Student: Which surface of the target, a HigA family addiction module antidote protein, does this minibinder cover?

Target: MGIRTEDLKTMDFSDIATGDRLSAVTPGDVLQDYLDGAGITAPRLAQAAGIPQARVSDILKGRRAMTADTALRLGRFFSTTPQFWMNLQSAYDLEIAENALGAELEGIRACGV

Starting binder: MSLYEKLLEEPEAYEELKEILKEAVKKGVKTEEDFKEFYKENSNKLRRVAKKNEEVFEFIREKKITESEFIKALVKIWLEAKEEQ

The two are predicted to dock like this:
Amino acid sequence: MGIRTEDLKTMDFSDIATGDRLSAVTPGDVLQDYLDGAGITAPRLAQAAGIPQARVSDILKGRRAMTADTALRLGRFFSTTPQFWMNLQSAYDLEIAENALGAELEGIRACGV
Amino acid sequence: MSLYEKLLEEPEAYEELKEILKEAVKKGVKTEEDFKEFYKENSNKLRRVAKKNEEVFEFIREKKITESEFIKALVKIWLEAKEEQ
């Protein structure tokens, strides 16, 4: 018997869900998806948005973080907010850093009286 | 508002997710266990499609949508893809 919409209330995905929040995506992968959707190349984006070609390449490869300057330019070119790109980068950076720091963060005590 | 309802407001994201979920229909996914296996094999692609849409990404971030909530929205879309067969 197949799944029905009513079954969703009883379905339990805890055995395959990996955490409380949906894992972040890399900003470079999203930028590549935008390039593919627009049918343009990275050099064309670099030229059109006034971003150095090496910077575009490094962002796509995950070697370089998305900065505010780049986010503003991408927002103009792709008609998004610059906050979209900055928030993608922020979510990714926090996830990576949290995974790397792990128990070290648990040792930091909150500022109290 | 649910993530599913937010996706209905963003038809490009909804339709792209549905195109991926049509592969589950083609593979004969029928049970909850079948869908879990399909999800595990495709989760990175599904997340990218959802999060590349600005409105969907911000909804996920602001509402702190869990992976379970994401999977449930995908199941609804998959059921709709089945009905179009």
């Amino acid at each position: 018997m197949g799944i029905r919409t009513e079954d969703l209330k009883t379905m339990d995905f805890s055995d395959i869900a990996t955490g409380d929040r949906l894992s972040a995506v890399t900003p470079g992968d999203v930028l590549q998806d935008y390039l593919d959707g627009a049918g343009i190349t990275a050099p064309r984006l670099a030229q059109a948005a006034g971003i150095p070609q090496a910077r575009v390449s490094d962002i796509l490869k995950g070697r370089r973080a998305m900065t505010a300057d780049t986010a503003l330019r991408l927002g103009r070119f792709f008609s998004t907010t610059p906050q979209f790109w900055m928030n993608l980068q922020s979510a990714y950076d926090l996830e990576i850093a949290e995974n790397a720091l792990g128990a070290e963060l648990e040792g930091i005590r909150a500022c109290g009286v | 508002m649910s993530l599913y309802e937010k996706l209905l407001e963003e038809p490009e994201a909804y339709e792209e997710l549905k195109e991926i979920l049509k592969e589950a229909v083609k593979k004969g996914v029928k049970t909850e266990e079948d869908f879990k296996e399909f999800y595990k094999e495709n989760s990175n692609k599904l997340r990218r499609v959802a999060k590349k849409n600005e409105e969907v990404f911000e909804f996920i971030r602001e509402k702190k949508i869990t992976e379970s909530e994401f999977i449930k929205a995908l199941v609804k879309i998959w059921l709709e893809a089945k009905e179009e067969q």

Tutor: Mainly a long stretch near the target's N-terminus, much of it loop, with hydrophobic I3, F13, I16 and L22, followed by a helix bearing acidic D29 and D33. A second patch runs from T81 to L88. The binder uses its third, fourth and fifth helices. All structures and binding effects here are computed, not measured.

Student: With that binder as the baseline, what do the substitutions K52N and E67L do?

Tutor: This candidate is expected to reduce affinity sharply, and has no reliable modelled pose. Binder K52 lay against target D33, while E67 hydrogen-bonded to target T18. Leucine cannot make those bonds and asparagine lacks lysine's charge, but either change could be responsible.

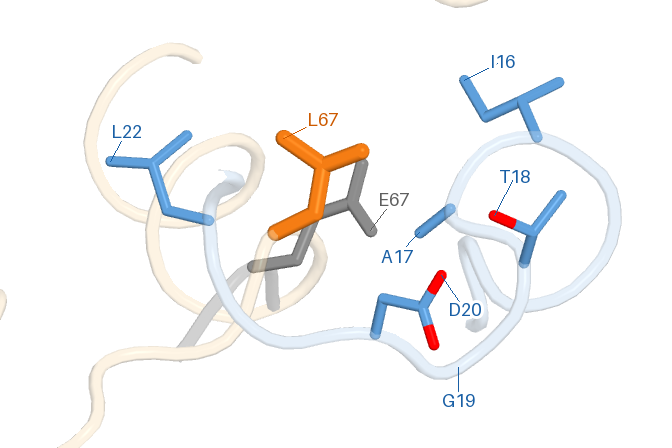
E67L beside target A17, T18 and L22, with the old side chain gray, the new one orange and target residues blue. Throughout, dashed lines are the polar contacts of just the one model drawn; the discussion ignores those that don't recur across predictions.

Student: What about D34E?

Tutor: Predicted affinity is essentially unchanged. Neither acid at this position in the binder's third helix keeps steady contact with the target, so the baseline stays.

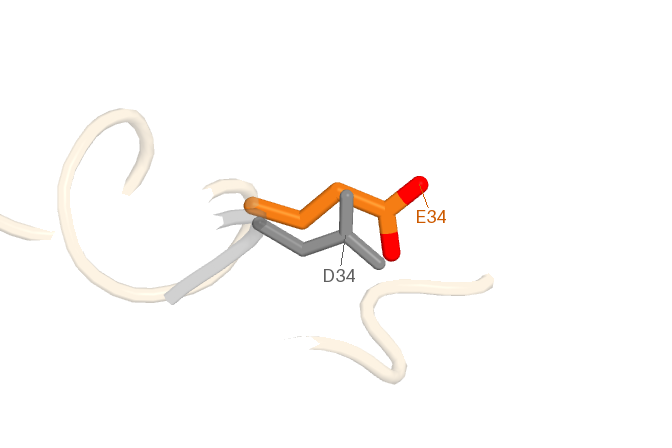
D34E, with no target residue near enough to draw.

Student: And K76Q?

Tutor: It is expected to leave affinity about the same. In the binder's fifth helix, glutamine rests against target L8 as lysine did, suggesting that the contact needs no positive charge. K76 stays.

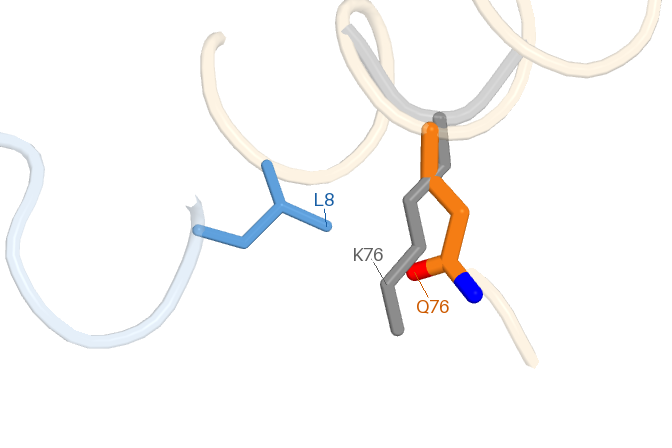
K76Q beside target L8.

Student: How do I60L and L79I fare together?

Tutor: A large reduction in affinity is expected. Binder position 60 still touches target L22, and 79 still touches I3 and R4, but binder R47 loses its hydrogen bond to target S23. Moving a side chain's branch point may disturb the fit, though neither substitution is isolated.

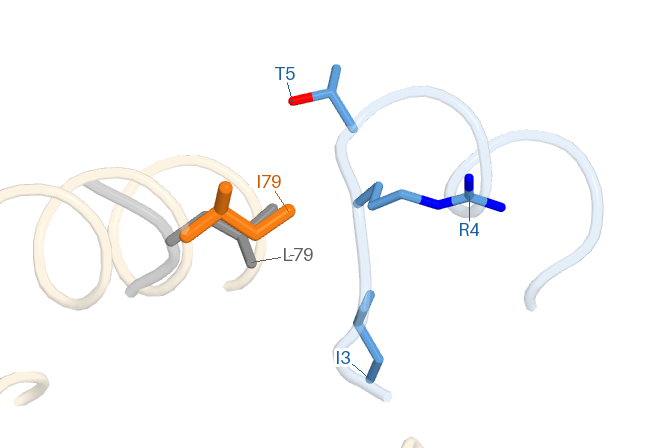
L79I beside target I3, R4 and T5.

Student: What happens with R61Y?

Tutor: That is expected to reduce affinity greatly. Tyrosine, in the binder's fourth helix, keeps arginine's contact with target N87 and adds A91. Elsewhere, binder R47 and K51 lose hydrogen bonds to the target backbone at S23 and L22, respectively. The ring may shift the binder; the local contacts alone don't explain the loss.

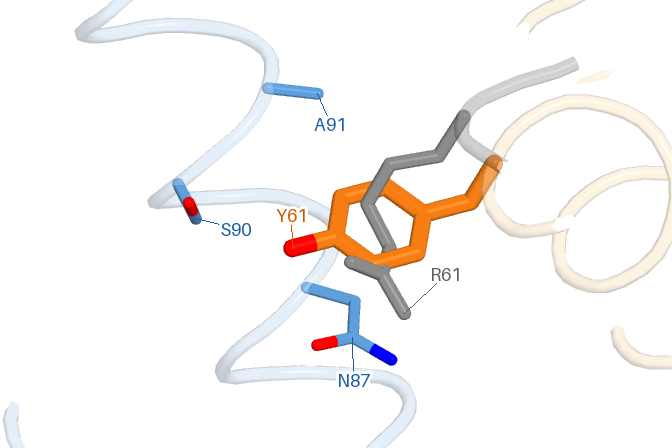
R61Y beside target N87, S90 and A91.

Student: What about E32I?

Tutor: It is expected to enhance affinity, and becomes the baseline. Glutamate in the binder's third helix lay against target M11; isoleucine reaches I3 as well. A nonpolar side chain probably suits these greasy neighbours better than a charge. Binder E67 also gains a backbone hydrogen bond with target D20, although K36 and K51 lose bonds to the target's backbone.

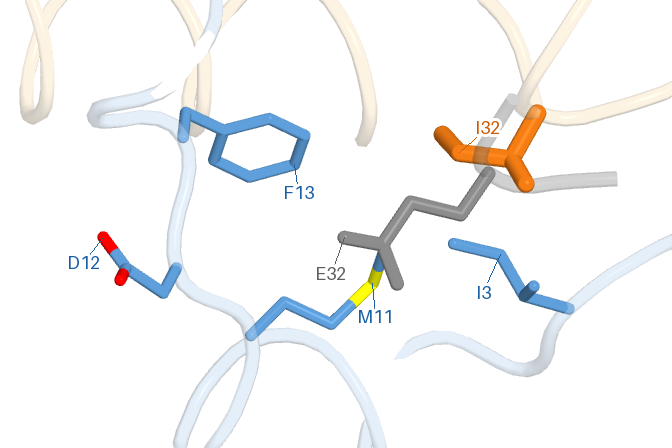
E32I beside target I3, M11 and F13.

Student: And K51R?

Tutor: Affinity is expected to fall steeply, and no trustworthy pose emerges. Binder K51 lay against target L22 and V25 and hydrogen-bonded to the S23 backbone. Arginine keeps the charge, so its broader tip may be what fits poorly.

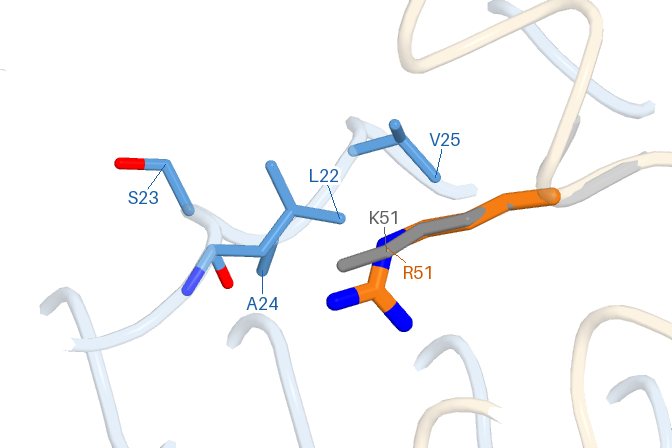
K51R laid onto the earlier design's pose, beside target L22, S23 and V25.

Student: What does R48E do with K52N?

Tutor: The pair is expected to reduce affinity drastically, leaving the pose uncertain. Binder R48 formed a salt bridge with target D33, which K52 also touched. Replacing both positive charges, one with an acid, plausibly causes repulsion near target D29 and D33. Their separate effects are unknown.

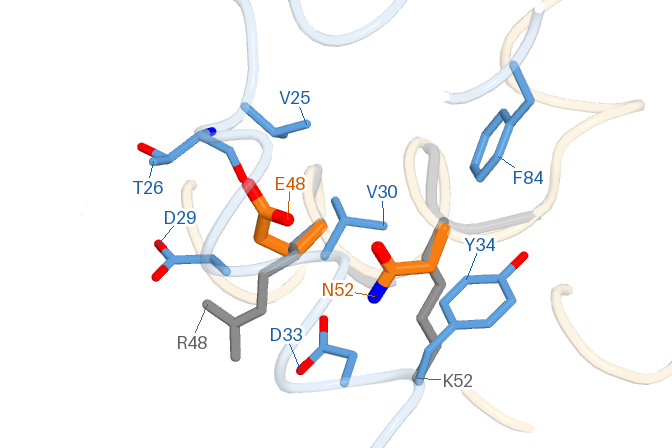
R48E and K52N laid onto the earlier design's pose, near target D29, D33 and Y34.

Student: How about E58N?

Tutor: Little change in affinity is expected. Binder E58 hydrogen-bonded to target N87, whereas the shorter asparagine makes no lasting contact. That bond seems dispensable, though the baseline keeps E58.

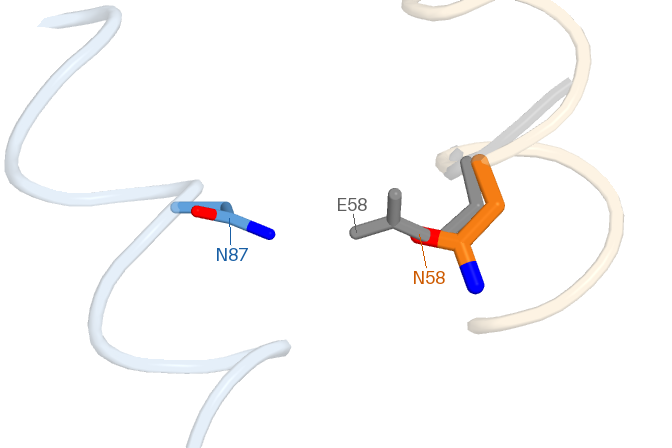
E58N near target N87.

Student: And L79F with K82L?

Tutor: Together they are expected to reduce affinity substantially. Phenylalanine touches target I3 as leucine did, but binder I32 loses its contact with I3, perhaps displaced by the ring. Binder K82 only grazed target M1, and leucine there has no steady partner. Neither change can be blamed alone.

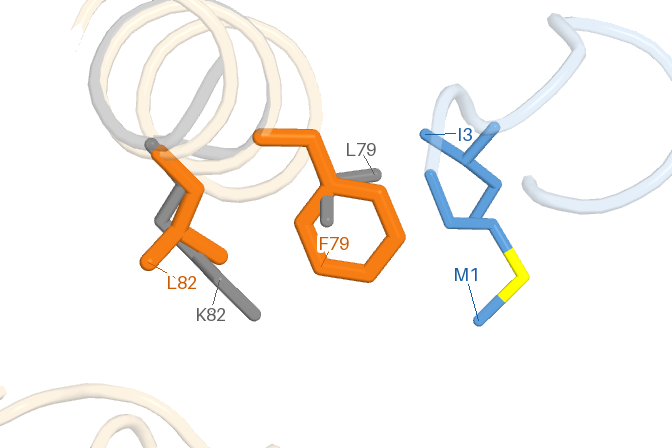
L79F and K82L near target M1 and I3, with the old binder laid onto the new pose.

Student: What follows from Y39E?

Tutor: Expect a severe reduction in affinity, with no dependable pose. Y39, in the binder's third helix, lay against target I16. Glutamate puts a charge in place of a ring beside that hydrophobic residue, and might also unsettle the binder's own packing.

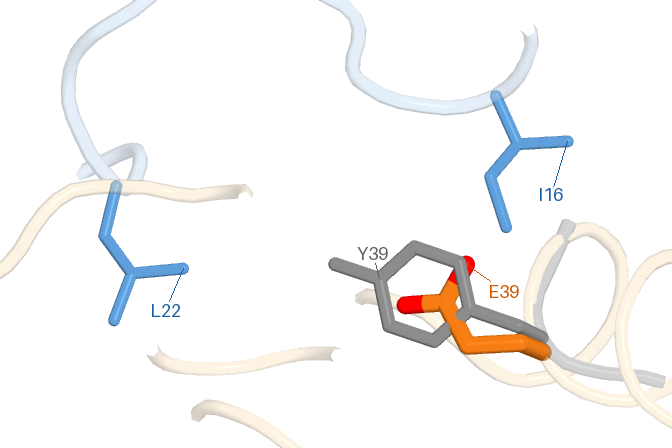
Y39E laid onto the earlier design's pose, beside target I16 and L22.

Student: What about K76E?

Tutor: Affinity is expected to hold roughly steady. Binder K76 now touches target T5 and L8; glutamate keeps only L8. With positive, neutral and negative residues all tolerated, charge seems unimportant here. The baseline is unchanged.

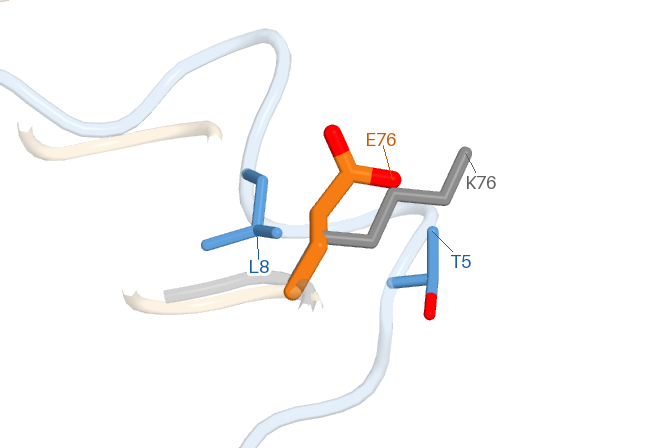
K76E near target T5 and L8.

Student: And N44Y with K51M?

Tutor: This candidate is expected to enhance affinity, so both substitutions join E32I in the baseline. Binder N44 had no steady contact, whereas tyrosine lies against target V25 and D29 and hydrogen-bonds to D29 and the T26 backbone. Methionine gives up lysine's bond to target S23 but keeps L22 and V25, which plausibly welcome a slender, uncharged chain. Either or both could account for the gain.

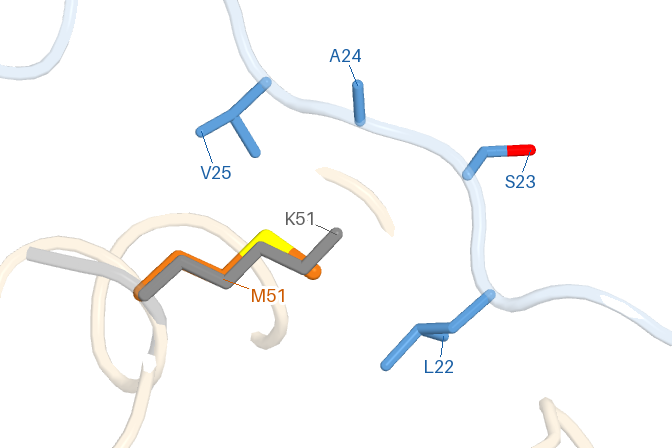
K51M beside target L22, S23 and V25.

Student: What does R48P do?

Tutor: It is expected to reduce affinity heavily. Proline touches target D33 and Y34, but arginine's salt bridge to D33 and hydrogen bond to the D29 backbone disappear, as do binder Y44's bonds to the target. Proline may also distort the third helix, so charge need not be the whole cause.

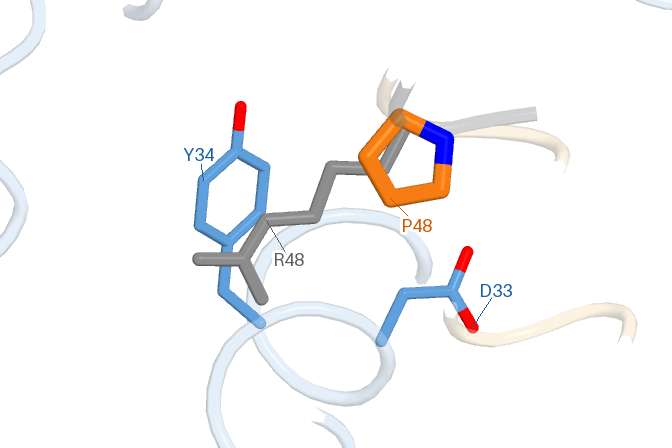
R48P beside target D33 and Y34, with the old binder laid onto the new pose.

Student: How does Y44W with F70L fare?

Tutor: Reduced affinity is expected. Tryptophan still covers target V25 and D29 but, lacking tyrosine's hydroxyl, loses the bonds to T26 and D29. Leucine still meets target L22, with less bulk than phenylalanine. Both could contribute.

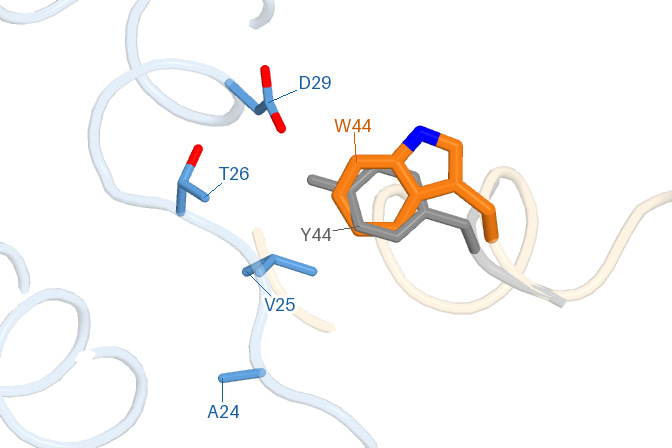
Y44W beside target V25, T26 and D29.

Student: And R48H with F70I?

Tutor: They are expected to reduce affinity a great deal, and the binder cannot be placed with confidence. Shorter and mostly neutral, histidine is unlikely to replace arginine's salt bridge to target D33, while isoleucine removes a ring that met target L22. The two effects cannot be separated.

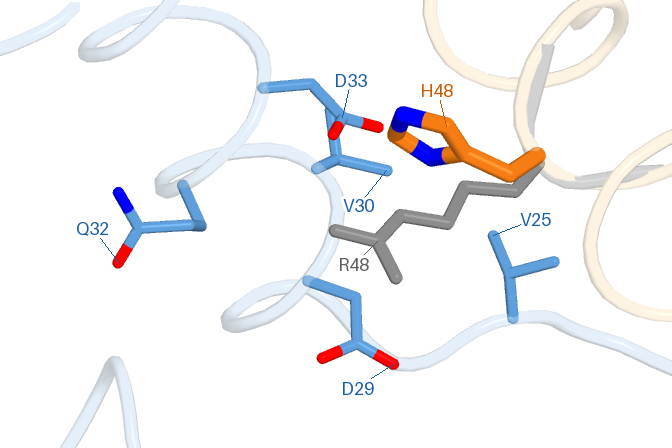
R48H laid onto the earlier design's pose, near target D29 and D33.

Student: What about R48N with I65Y?

Tutor: Here the expectation is reduced affinity. Asparagine hydrogen-bonds to target D33 but loses arginine's salt bridge and its contacts with D29. Binder K52 now forms a salt bridge with D33, perhaps compensating in part. In a binder loop, I65 only brushed target L22, and tyrosine merely brushes R21 and L22. The contacts point toward position 48, without isolating it.

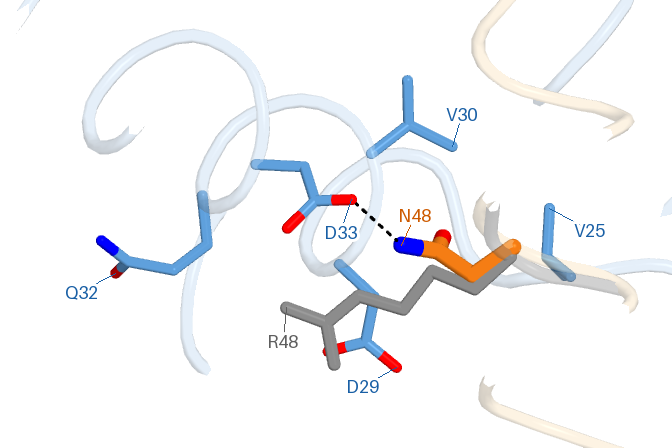
R48N near target D29 and D33.

Student: Which design comes out best overall?

Tutor: The one carrying E32I, N44Y and K51M. It is expected to enhance affinity greatly over the start, and its interface is predicted with confidence.

Final binder: MSLYEKLLEEPEAYEELKEILKEAVKKGVKTIEDFKEFYKENSYKLRRVAMKNEEVFEFIREKKITESEFIKALVKIWLEAKEEQ

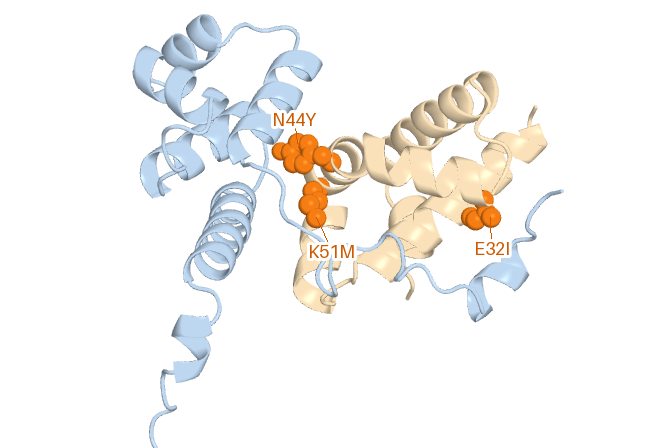
The whole final complex, with the target pale blue, the binder pale orange and the side chains that differ from the start as orange spheres.

Student: So what does this target want from a binder?

Tutor: The predictions favor nonpolar cover for its long N-terminal stretch: binder I32 against target I3, M11 and F13, Y39 against I16, and I60, F70 and L79 kept around L22 and I3. They favor tyrosine at binder 44, bonding to target T26 and D29, together with methionine at 51 against L22 and V25.

For the target's acidic helix they favor arginine at binder 48, with K52 nearby, though every change at 48 either came with another or introduced proline. The best design also retains binder E67 bonding to target T18, and E54, F57 and R61 on the patch from T81 to L88.

Binder positions 34, 58 and 76 appear tolerant of the polar changes tried. The predictions argue against glutamate at 39, proline at 48, arginine at 51 and tyrosine at 61, and against assuming that similar hydrophobic side chains are interchangeable.